The target is the transcription modulator YdgT from Serratia.

Target sequence: MTDTFDYLMTFRKCSSLDSVEKVYDKLNYSIDNDIEISNMYRAADHRRAELVAGKLFDLGKVPKTLWAQVF

Starting nanobody, numbered sequentially along the chain: AVQLQASGGGFVQPGGSLRLSCAASGFGFSLFPMGWFRQAPGKEREFVSYINDDGDITYYADSVKGRFTISRDNSKNTVYLQMNSLRAEDTATYYCAKTRSQIFPGVESSVDYWGQGTQVTVSS

Computed backbone of the complex, before any changes:
């Protein structure tokens, strides 16, 4: 089973929000397991936050106030 | 296939109450947050409420805060919207939504799948 960290490593190859969304759309279409889709969603959100903030965060360490800037 | 079937709309007097239901199928409902949006004639669809996957985090648009309550029953794959103290400006088609995200989706672009709408009409 591919976990959230595995998906985050994939998204960390992206250097822009546009490339994150392209990878997201491909994965969302191709994954057929809801647990893996949920893990992928968490990783995509994490990487969106990293790109907005301009820095990396460990999983679970994205500040809650940053989420308002991502969405 | 993903299906979201909203129901419970109707005609109600100002100050009245309605309870909307959204039955979900075709996906692992308990793994995803859900939301409600609404669209009045001639207006853009707007966010109403959000509930996270296990139901312990909720959020509301300012216009409905204190009057509407979102809840979910993961054993029934159903999300609810209890609407109290209804006003004429609450008249709209209400849509339930499965989000593209595990956090708060305040915009239409964050929606993965839309349900069929249910009409709520509040008439003075």
């Amino acid at each position: 089973m591919t976990d959230t960290f595995d998906y985050l490593m994939t998204f960390r190859k992206c250097s822009s929000l546009d490339s994150v969304e392209k990878v997201y759309d491909k994965l969302n279409y191709s994954i057929d397991n809801d647990i893996e889709i949920s893990n992928m969603y968490r990783a995509a959100d994490h990487r969106r936050a990293e790109l907005v903030a301009g820095k990396l965060f460990d999983l679970g360490k994205v500040p809650k106030t940053l989420w308002a800037q991502v969405f | 296939a993903v299906q979201l079937q909203a129901s419970g709309g109707g005609f109600v007097q100002p100050g009245g109450s309605l309870r909307l239901s959204c039955a979900a199928s075709g996906f692992g409902f308990s793994l995803f947050p859900m939301g409600w949006f609404r669209q009045a004639p001639g207006k853009e669809r707007e966010f109403v409420s959000y509930i996270n996957d296990d139901g312990d985090i909720t959020y509301y648009a300012d216009s409905v805060k204190g009057r509407f309550t979102i809840s979910r029953d993961n054993s029934k794959n159903t999300v609810y919207l209890q609407m109290n103290s209804l006003r004429a400006e609450d008249t709209a088609t209400y849509y339930c939504a499965k989000t593209r995200s595990q956090i708060f989706p305040g915009v239409e672009s964050s929606v993965d799948y839309w349900g069929q709408g249910t009409q709520v009409t509040v008439s003075s």

All structures and binding effects described here are computed rather than measured.

## Candidate 1: Thr99Lys

Following Thr99Lys in the binder's CDR3, the target is predicted to be bound worse than by the starting design, our initial running best. Neither molecule has a reliably modelled binding position, so contacts cannot explain the loss.

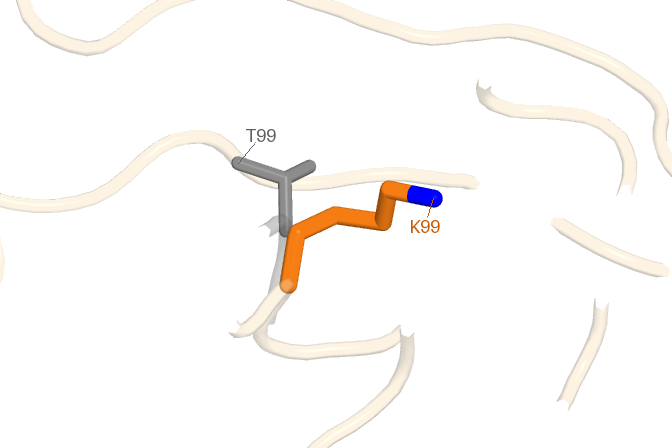
Thr99Lys, with the old side chain gray and the new one orange; target residues, blue in other close-ups, are too distant to appear. Each close-up shows one of several predicted models, with close polar atoms joined by dashes; a bond that most other predictions lack is treated as absent in the text.

## Candidate 2: Phe32Leu

If we introduce Phe32Leu in CDR1, predicted binding holds steady. An aliphatic side chain seems about as acceptable as the ring, though placement on the target remains uncertain. Phe32 stays.

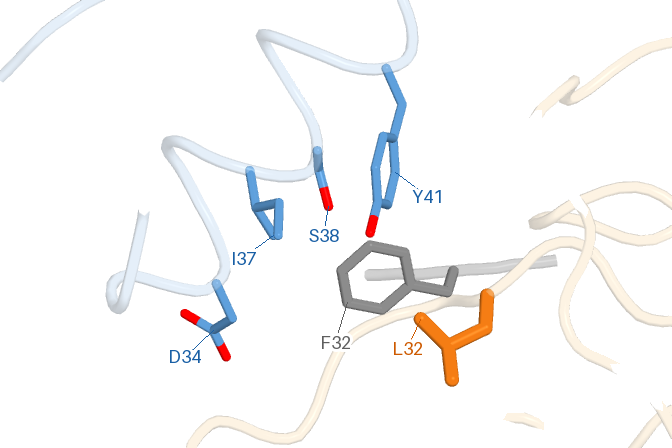
Phe32Leu beside target Asp34, Ile37, Ser38 and Tyr41.

## Candidate 3: Gly28Tyr/Lys98Tyr

The computed effect of Gly28Tyr/Lys98Tyr is reduced target engagement relative to the running best. The pair adds bulky rings to CDR1 and CDR3 and removes a positive charge. No dependable complex emerges, and neither replacement can be blamed individually.

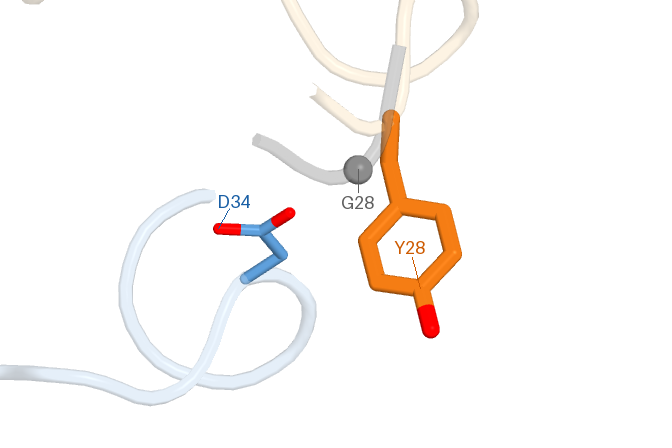
Gly28Tyr beside target Asp34.

## Candidate 4: Phe32Tyr

The Phe32Tyr variant is predicted to bind less tightly than the running best. Since leucine is tolerated, this position may prefer a wholly nonpolar side chain, although there are no trustworthy contacts to confirm it.

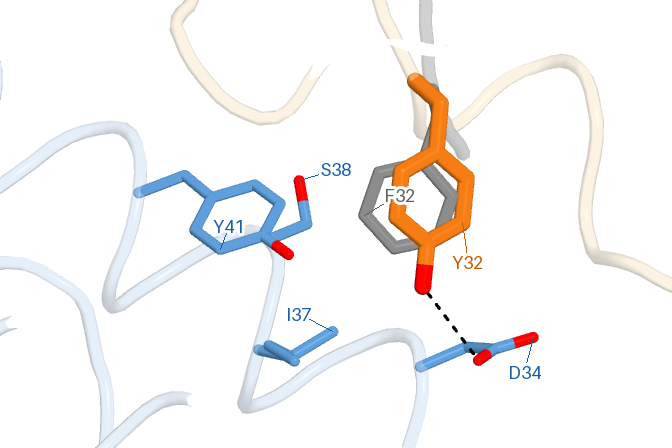
Phe32Tyr with target Asp34, Ile37, Ser38 and Tyr41.

## Candidate 5: Leu31Phe

Against the running best, the Leu31Phe variant ties on predicted affinity. This CDR1 side chain grows but remains hydrophobic, and the binding geometry is still unresolved. Leu31 is retained.

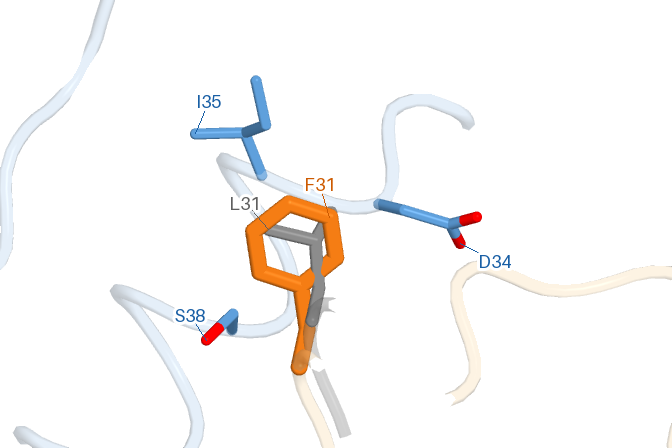
Leu31Phe beside target Asp34, Ile35 and Ser38.

## Candidate 6: Leu31Ser

Following Leu31Ser, we expect weaker binding than with the running best. Serine is small and polar, so the contrast with phenylalanine suggests that hydrophobic bulk matters here. The models are too uncertain to show what it touches.

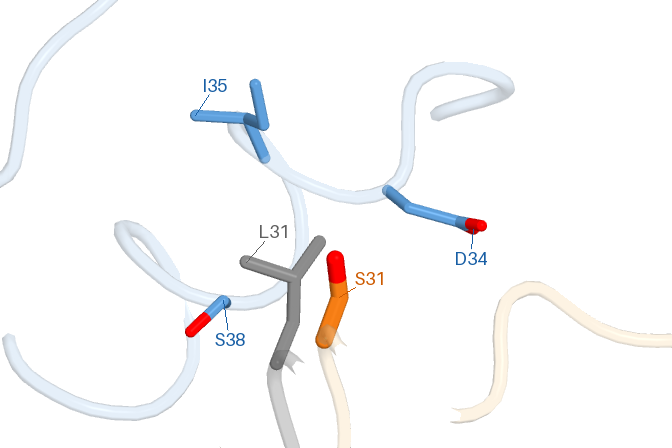
Leu31Ser with target Asp34, Ile35 and Ser38.

## Candidate 7: Ile103Phe/Phe104Trp

If we introduce Ile103Phe/Phe104Trp, computed binding is about unchanged. Enlarging these two CDR3 hydrophobes leaves the binder's placement unsettled, and their separate effects are unknown. Neither is carried forward.

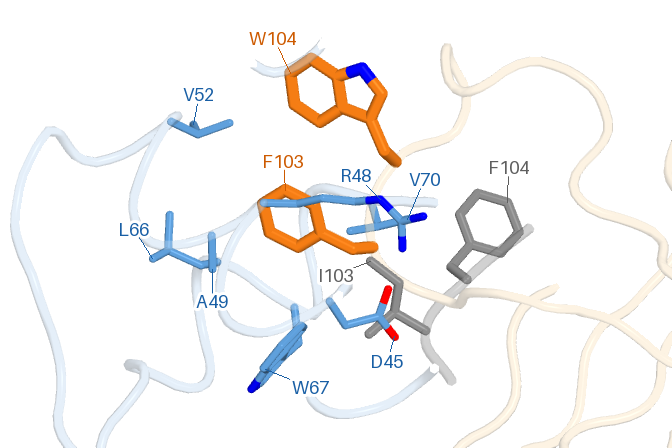
Ile103Phe/Phe104Trp, with the old binder overlaid on the new pose, near target Asp45, Arg48, Val52 and Trp67.

## Candidate 8: Arg100Phe

The modelled effect of Arg100Phe is poorer engagement than with the running best. CDR3 exchanges a flexible, positively charged side chain for a neutral ring, but neither complex is certain enough to identify a lost contact.

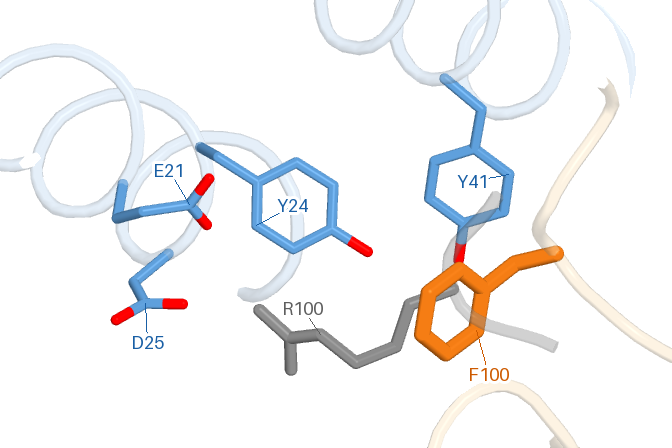
Arg100Phe beside target Glu21, Tyr24, Asp25 and Tyr41.

## Candidate 9: Arg100Tyr

The complex with the Arg100Tyr variant is predicted to be looser than that with the running best. Its geometry is again doubtful. Both aromatic replacements lose, with or without a hydroxyl, suggesting that arginine's charge or reach matters.

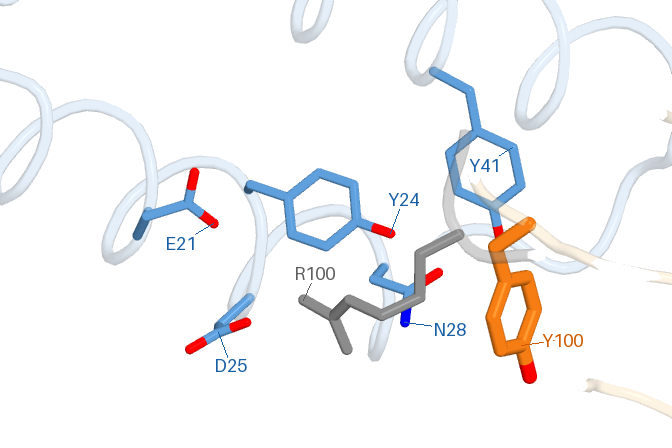
Arg100Tyr with target Glu21, Tyr24, Asp25, Asn28 and Tyr41.

## Candidate 10: Gly106Arg

Against the running best, the Gly106Arg variant wins on predicted affinity by a wide margin. The binder now has a well-defined position, with Arg106 of CDR3 resting against target Phe71. Arginine offers packing surface that glycine lacks, and replacing glycine may also restrain the loop. This variant becomes the running best.

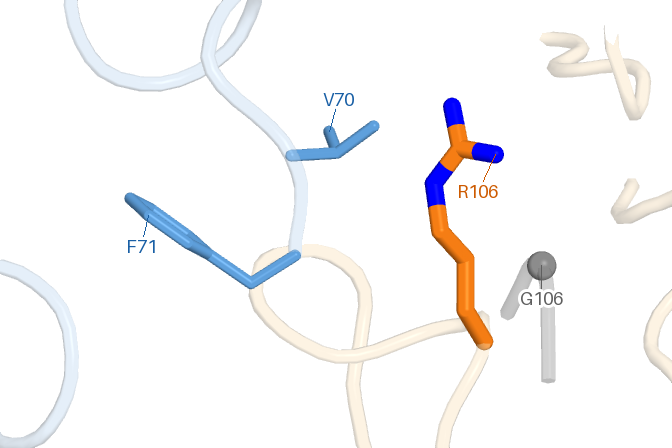
Gly106Arg beside target Val70 and Phe71.

## Candidate 11: Tyr59Val

Following Tyr59Val in CDR2, the target is expected to be bound worse than by the running best. Tyr59 lies against target Val70 and hydrogen-bonds to the backbone of target Trp67. Valine preserves the packing but has no hydroxyl for that bond, which probably accounts for the loss.

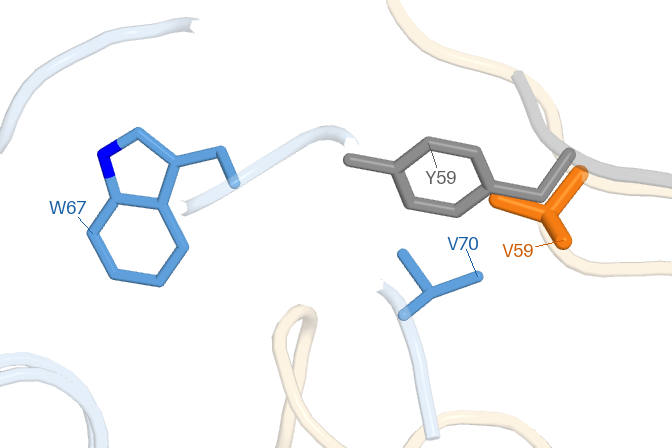
Tyr59Val with target Trp67 and Val70.

## Candidate 12: Phe27Tyr/Gly28Thr

If we introduce Phe27Tyr/Gly28Thr in CDR1, we see tighter predicted binding. Binder position 27 only grazes target Asp34 with either ring. Thr28 keeps glycine's backbone hydrogen bond to that aspartate and adds a side-chain hydrogen bond and packing. These contacts may help, but neither replacement is tested alone. Both are carried forward.

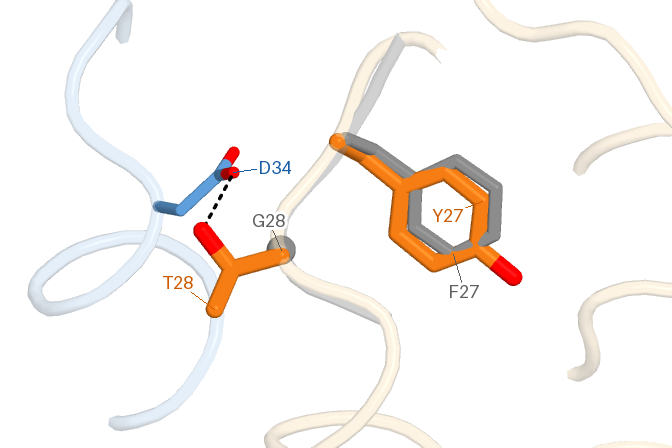
Phe27Tyr/Gly28Thr beside target Asp34.

## Candidate 13: Arg106Ser

The computed effect of Arg106Ser is sharply reduced engagement. In the running best, Arg106 now leans on target Val70, whereas serine makes no lasting contact. Binder Ile103 gains packing against target Asp45, but the binder loses the Tyr59 bond to target Trp67 and the Arg100 packing against target Arg48. With both glycine and serine faring poorly, a long side chain here appears to support the wider interface.

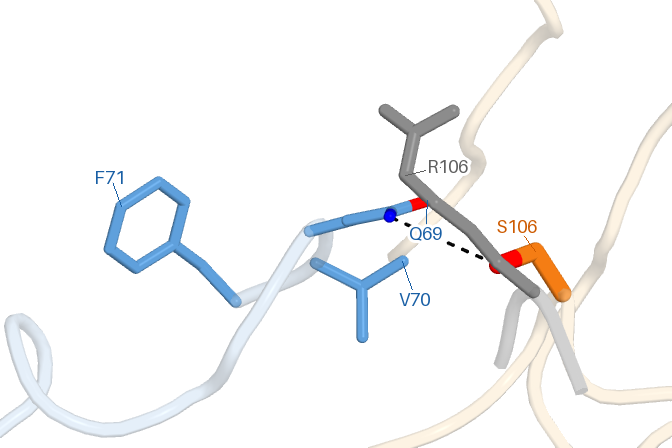
Arg106Ser with target Gln69, Val70 and Phe71.

## Candidate 14: Ile103Leu

The Ile103Leu variant is predicted to bind more tightly than the running best. Leucine retains the backbone hydrogen bond to target Asp45 and the packing against target Arg48, Ala49 and Trp67. It trades contact with target Leu66 for Phe71, with which it also forms a backbone-to-backbone hydrogen bond.

Further hydrogen bonds link the binder's Leu31 backbone to target Tyr41, and binder Arg106 to the backbone of target Val70. Moving the side-chain branch one carbon outward may let CDR3 settle more snugly. Leu103 is kept.

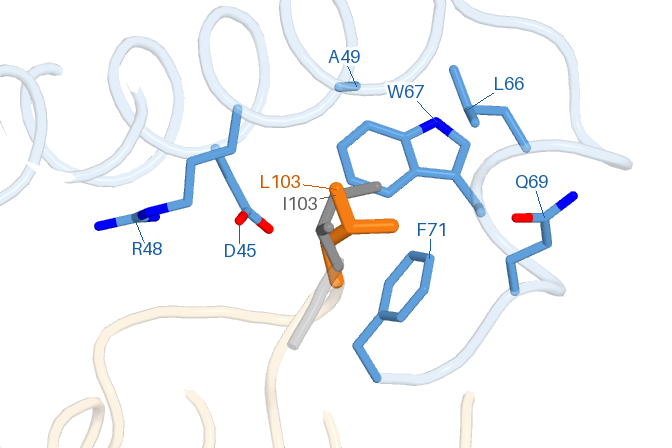
Ile103Leu among target Asp45, Arg48, Ala49, Leu66, Trp67 and Phe71.

## Candidate 15: Pro33Gln

Against the running best, the Pro33Gln variant wins on computed affinity. Both CDR1 residues touch target Tyr41, while packing is lost between binder Leu31 and target Ser38, along with a backbone hydrogen bond from binder Arg100 to target Arg48. The contacts do not explain the gain. Gln33 joins the running best.

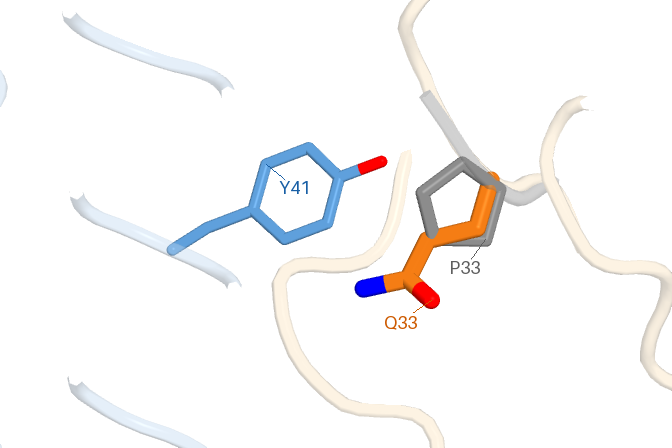
Pro33Gln beside target Tyr41.

## Candidate 16: Ser101Asp/Phe104Tyr

Following Ser101Asp/Phe104Tyr in CDR3, predicted binding is far worse, and the binder can no longer be placed reliably. In the running best, Ser101 hydrogen-bonds to target Asp45, and Phe104 nestles among target Leu17, Arg48, Val52 and Phe71. The new aspartate could repel target Asp45, and tyrosine's hydroxyl could be poorly accommodated in largely nonpolar surroundings. Either or both may be responsible.

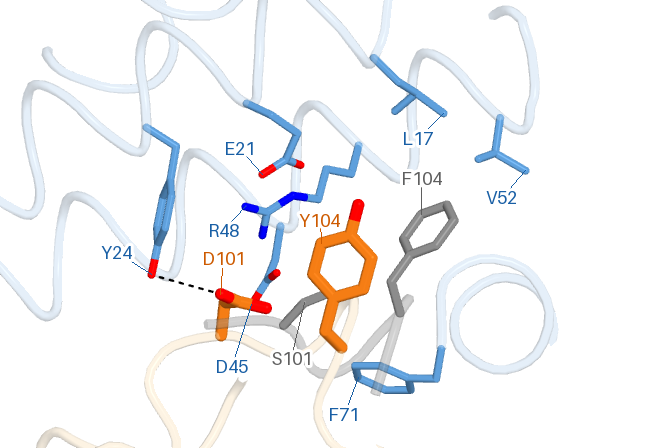
Ser101Asp/Phe104Tyr among target Leu17, Asp45, Arg48, Val52 and Phe71.

## Candidate 17: Asp112Leu

If we introduce Asp112Leu in CDR3, modelled binding becomes much looser. Asp112 both touches and hydrogen-bonds to target Tyr24, whereas leucine lies against target Tyr41. The binder gains some contacts, including a backbone hydrogen bond from Arg100 to target Tyr24. However, its Leu31 bond and Gln33 packing with target Tyr41 disappear, as does its Tyr59 bond to target Trp67. The aspartate may help keep the whole interface aligned.

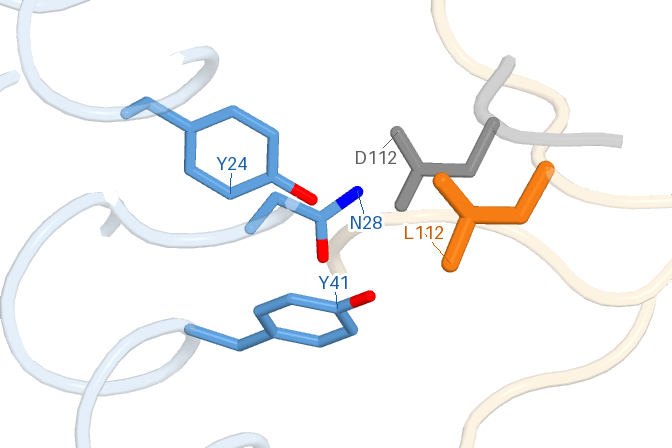
Asp112Leu with target Tyr24, Asn28 and Tyr41.

## Candidate 18: Phe104Trp

The predicted effect of Phe104Trp is greatly reduced engagement relative to the running best. Tryptophan still meets target Leu17, Arg48 and Phe71, but not Val52. Binder Leu31 gains a backbone hydrogen bond to target Arg42, while binder Leu103 and Arg106 lose their bonds to target Asp45 and Val70, respectively.

The larger ring probably displaces CDR3. The tie in candidate 7 involves a second replacement and a binder with no well-defined fit to disturb.

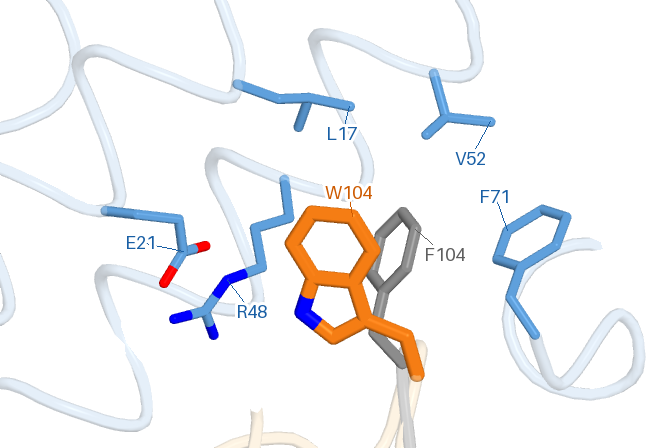
Phe104Trp among target Leu17, Glu21, Arg48, Val52 and Phe71.

## Candidate 19: Leu31Thr

The Leu31Thr variant is expected to bind far less tightly than the running best. Leucine touches target Asp34 and Ile35, and its backbone hydrogen-bonds to target Tyr41. Threonine lacks that bond and contacts target Asp34, Ile37, Ser38 and Tyr41.

Although binder Gln33 and Lys98 gain contacts, Thr28 loses its backbone bond to target Asp34, and binder Phe32 leaves target Asp34 and Ile37. As with serine, a small polar residue seems a poor substitute for hydrophobic bulk.

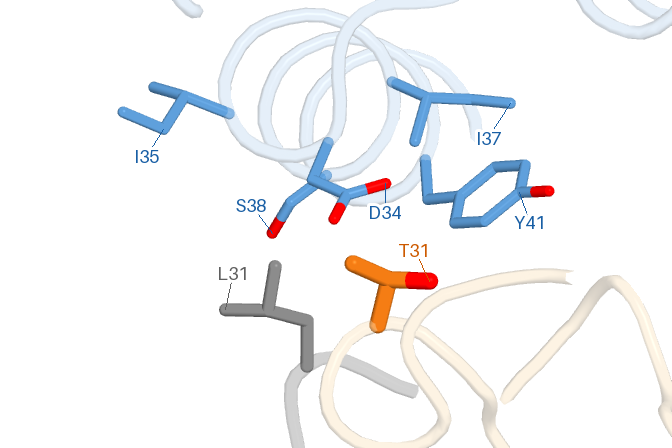
Leu31Thr beside target Asp34, Ile35, Ile37, Ser38 and Tyr41.

## What the predictions favor

The overall best is candidate 15, which carries Phe27Tyr/Gly28Thr/Pro33Gln/Ile103Leu/Gly106Arg and is predicted to bind far better than the starting design.

Final sequence: AVQLQASGGGFVQPGGSLRLSCAASGYTFSLFQMGWFRQAPGKEREFVSYINDDGDITYYADSVKGRFTISRDNSKNTVYLQMNSLRAEDTATYYCAKTRSQLFPRVESSVDYWGQGTQVTVSS

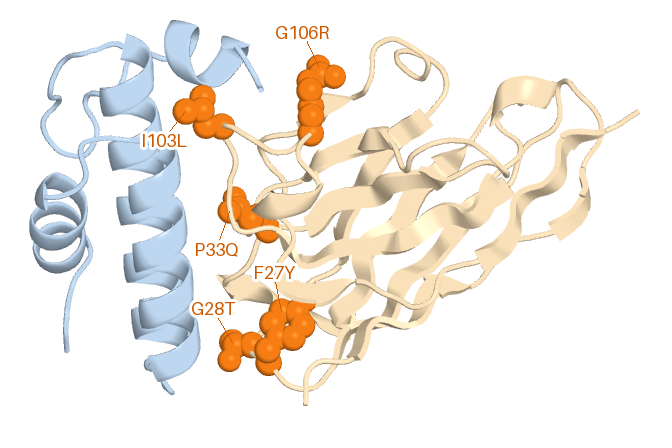
The final complex, with the target pale blue, the binder pale orange and side chains that differ from the start as orange spheres.

CDR3 carries much of the modelled interface. The predictions favor leucine at 103 and phenylalanine at 104 against the largely hydrophobic surface around target Val52, Trp67 and Phe71, with a long arginine at 106 reaching target Val70 and Phe71. Polar partners complete the fit: binder Arg100 forms salt bridges with target Glu21 and Asp25 despite the like charge of target Arg48 nearby, while binder Ser101 and Asp112 hydrogen-bond to target Asp45 and Tyr24, respectively.

In CDR1, they favor Tyr27 together with Thr28 near target Asp34, sizeable nonpolar residues at 31 and 32, and glutamine over proline at 33. In CDR2, they favor a hydrogen-bonding tyrosine at 59. Binder Asp53 also forms a salt bridge with target Arg42, though its contribution is untested.

The predictions argue against small polar residues at 31, tyrosine at 32, valine at 59, lysine at 99, aromatics at 100, tryptophan at 104, glycine or serine at 106 and leucine at 112, as well as the pairs Gly28Tyr/Lys98Tyr and Ser101Asp/Phe104Tyr.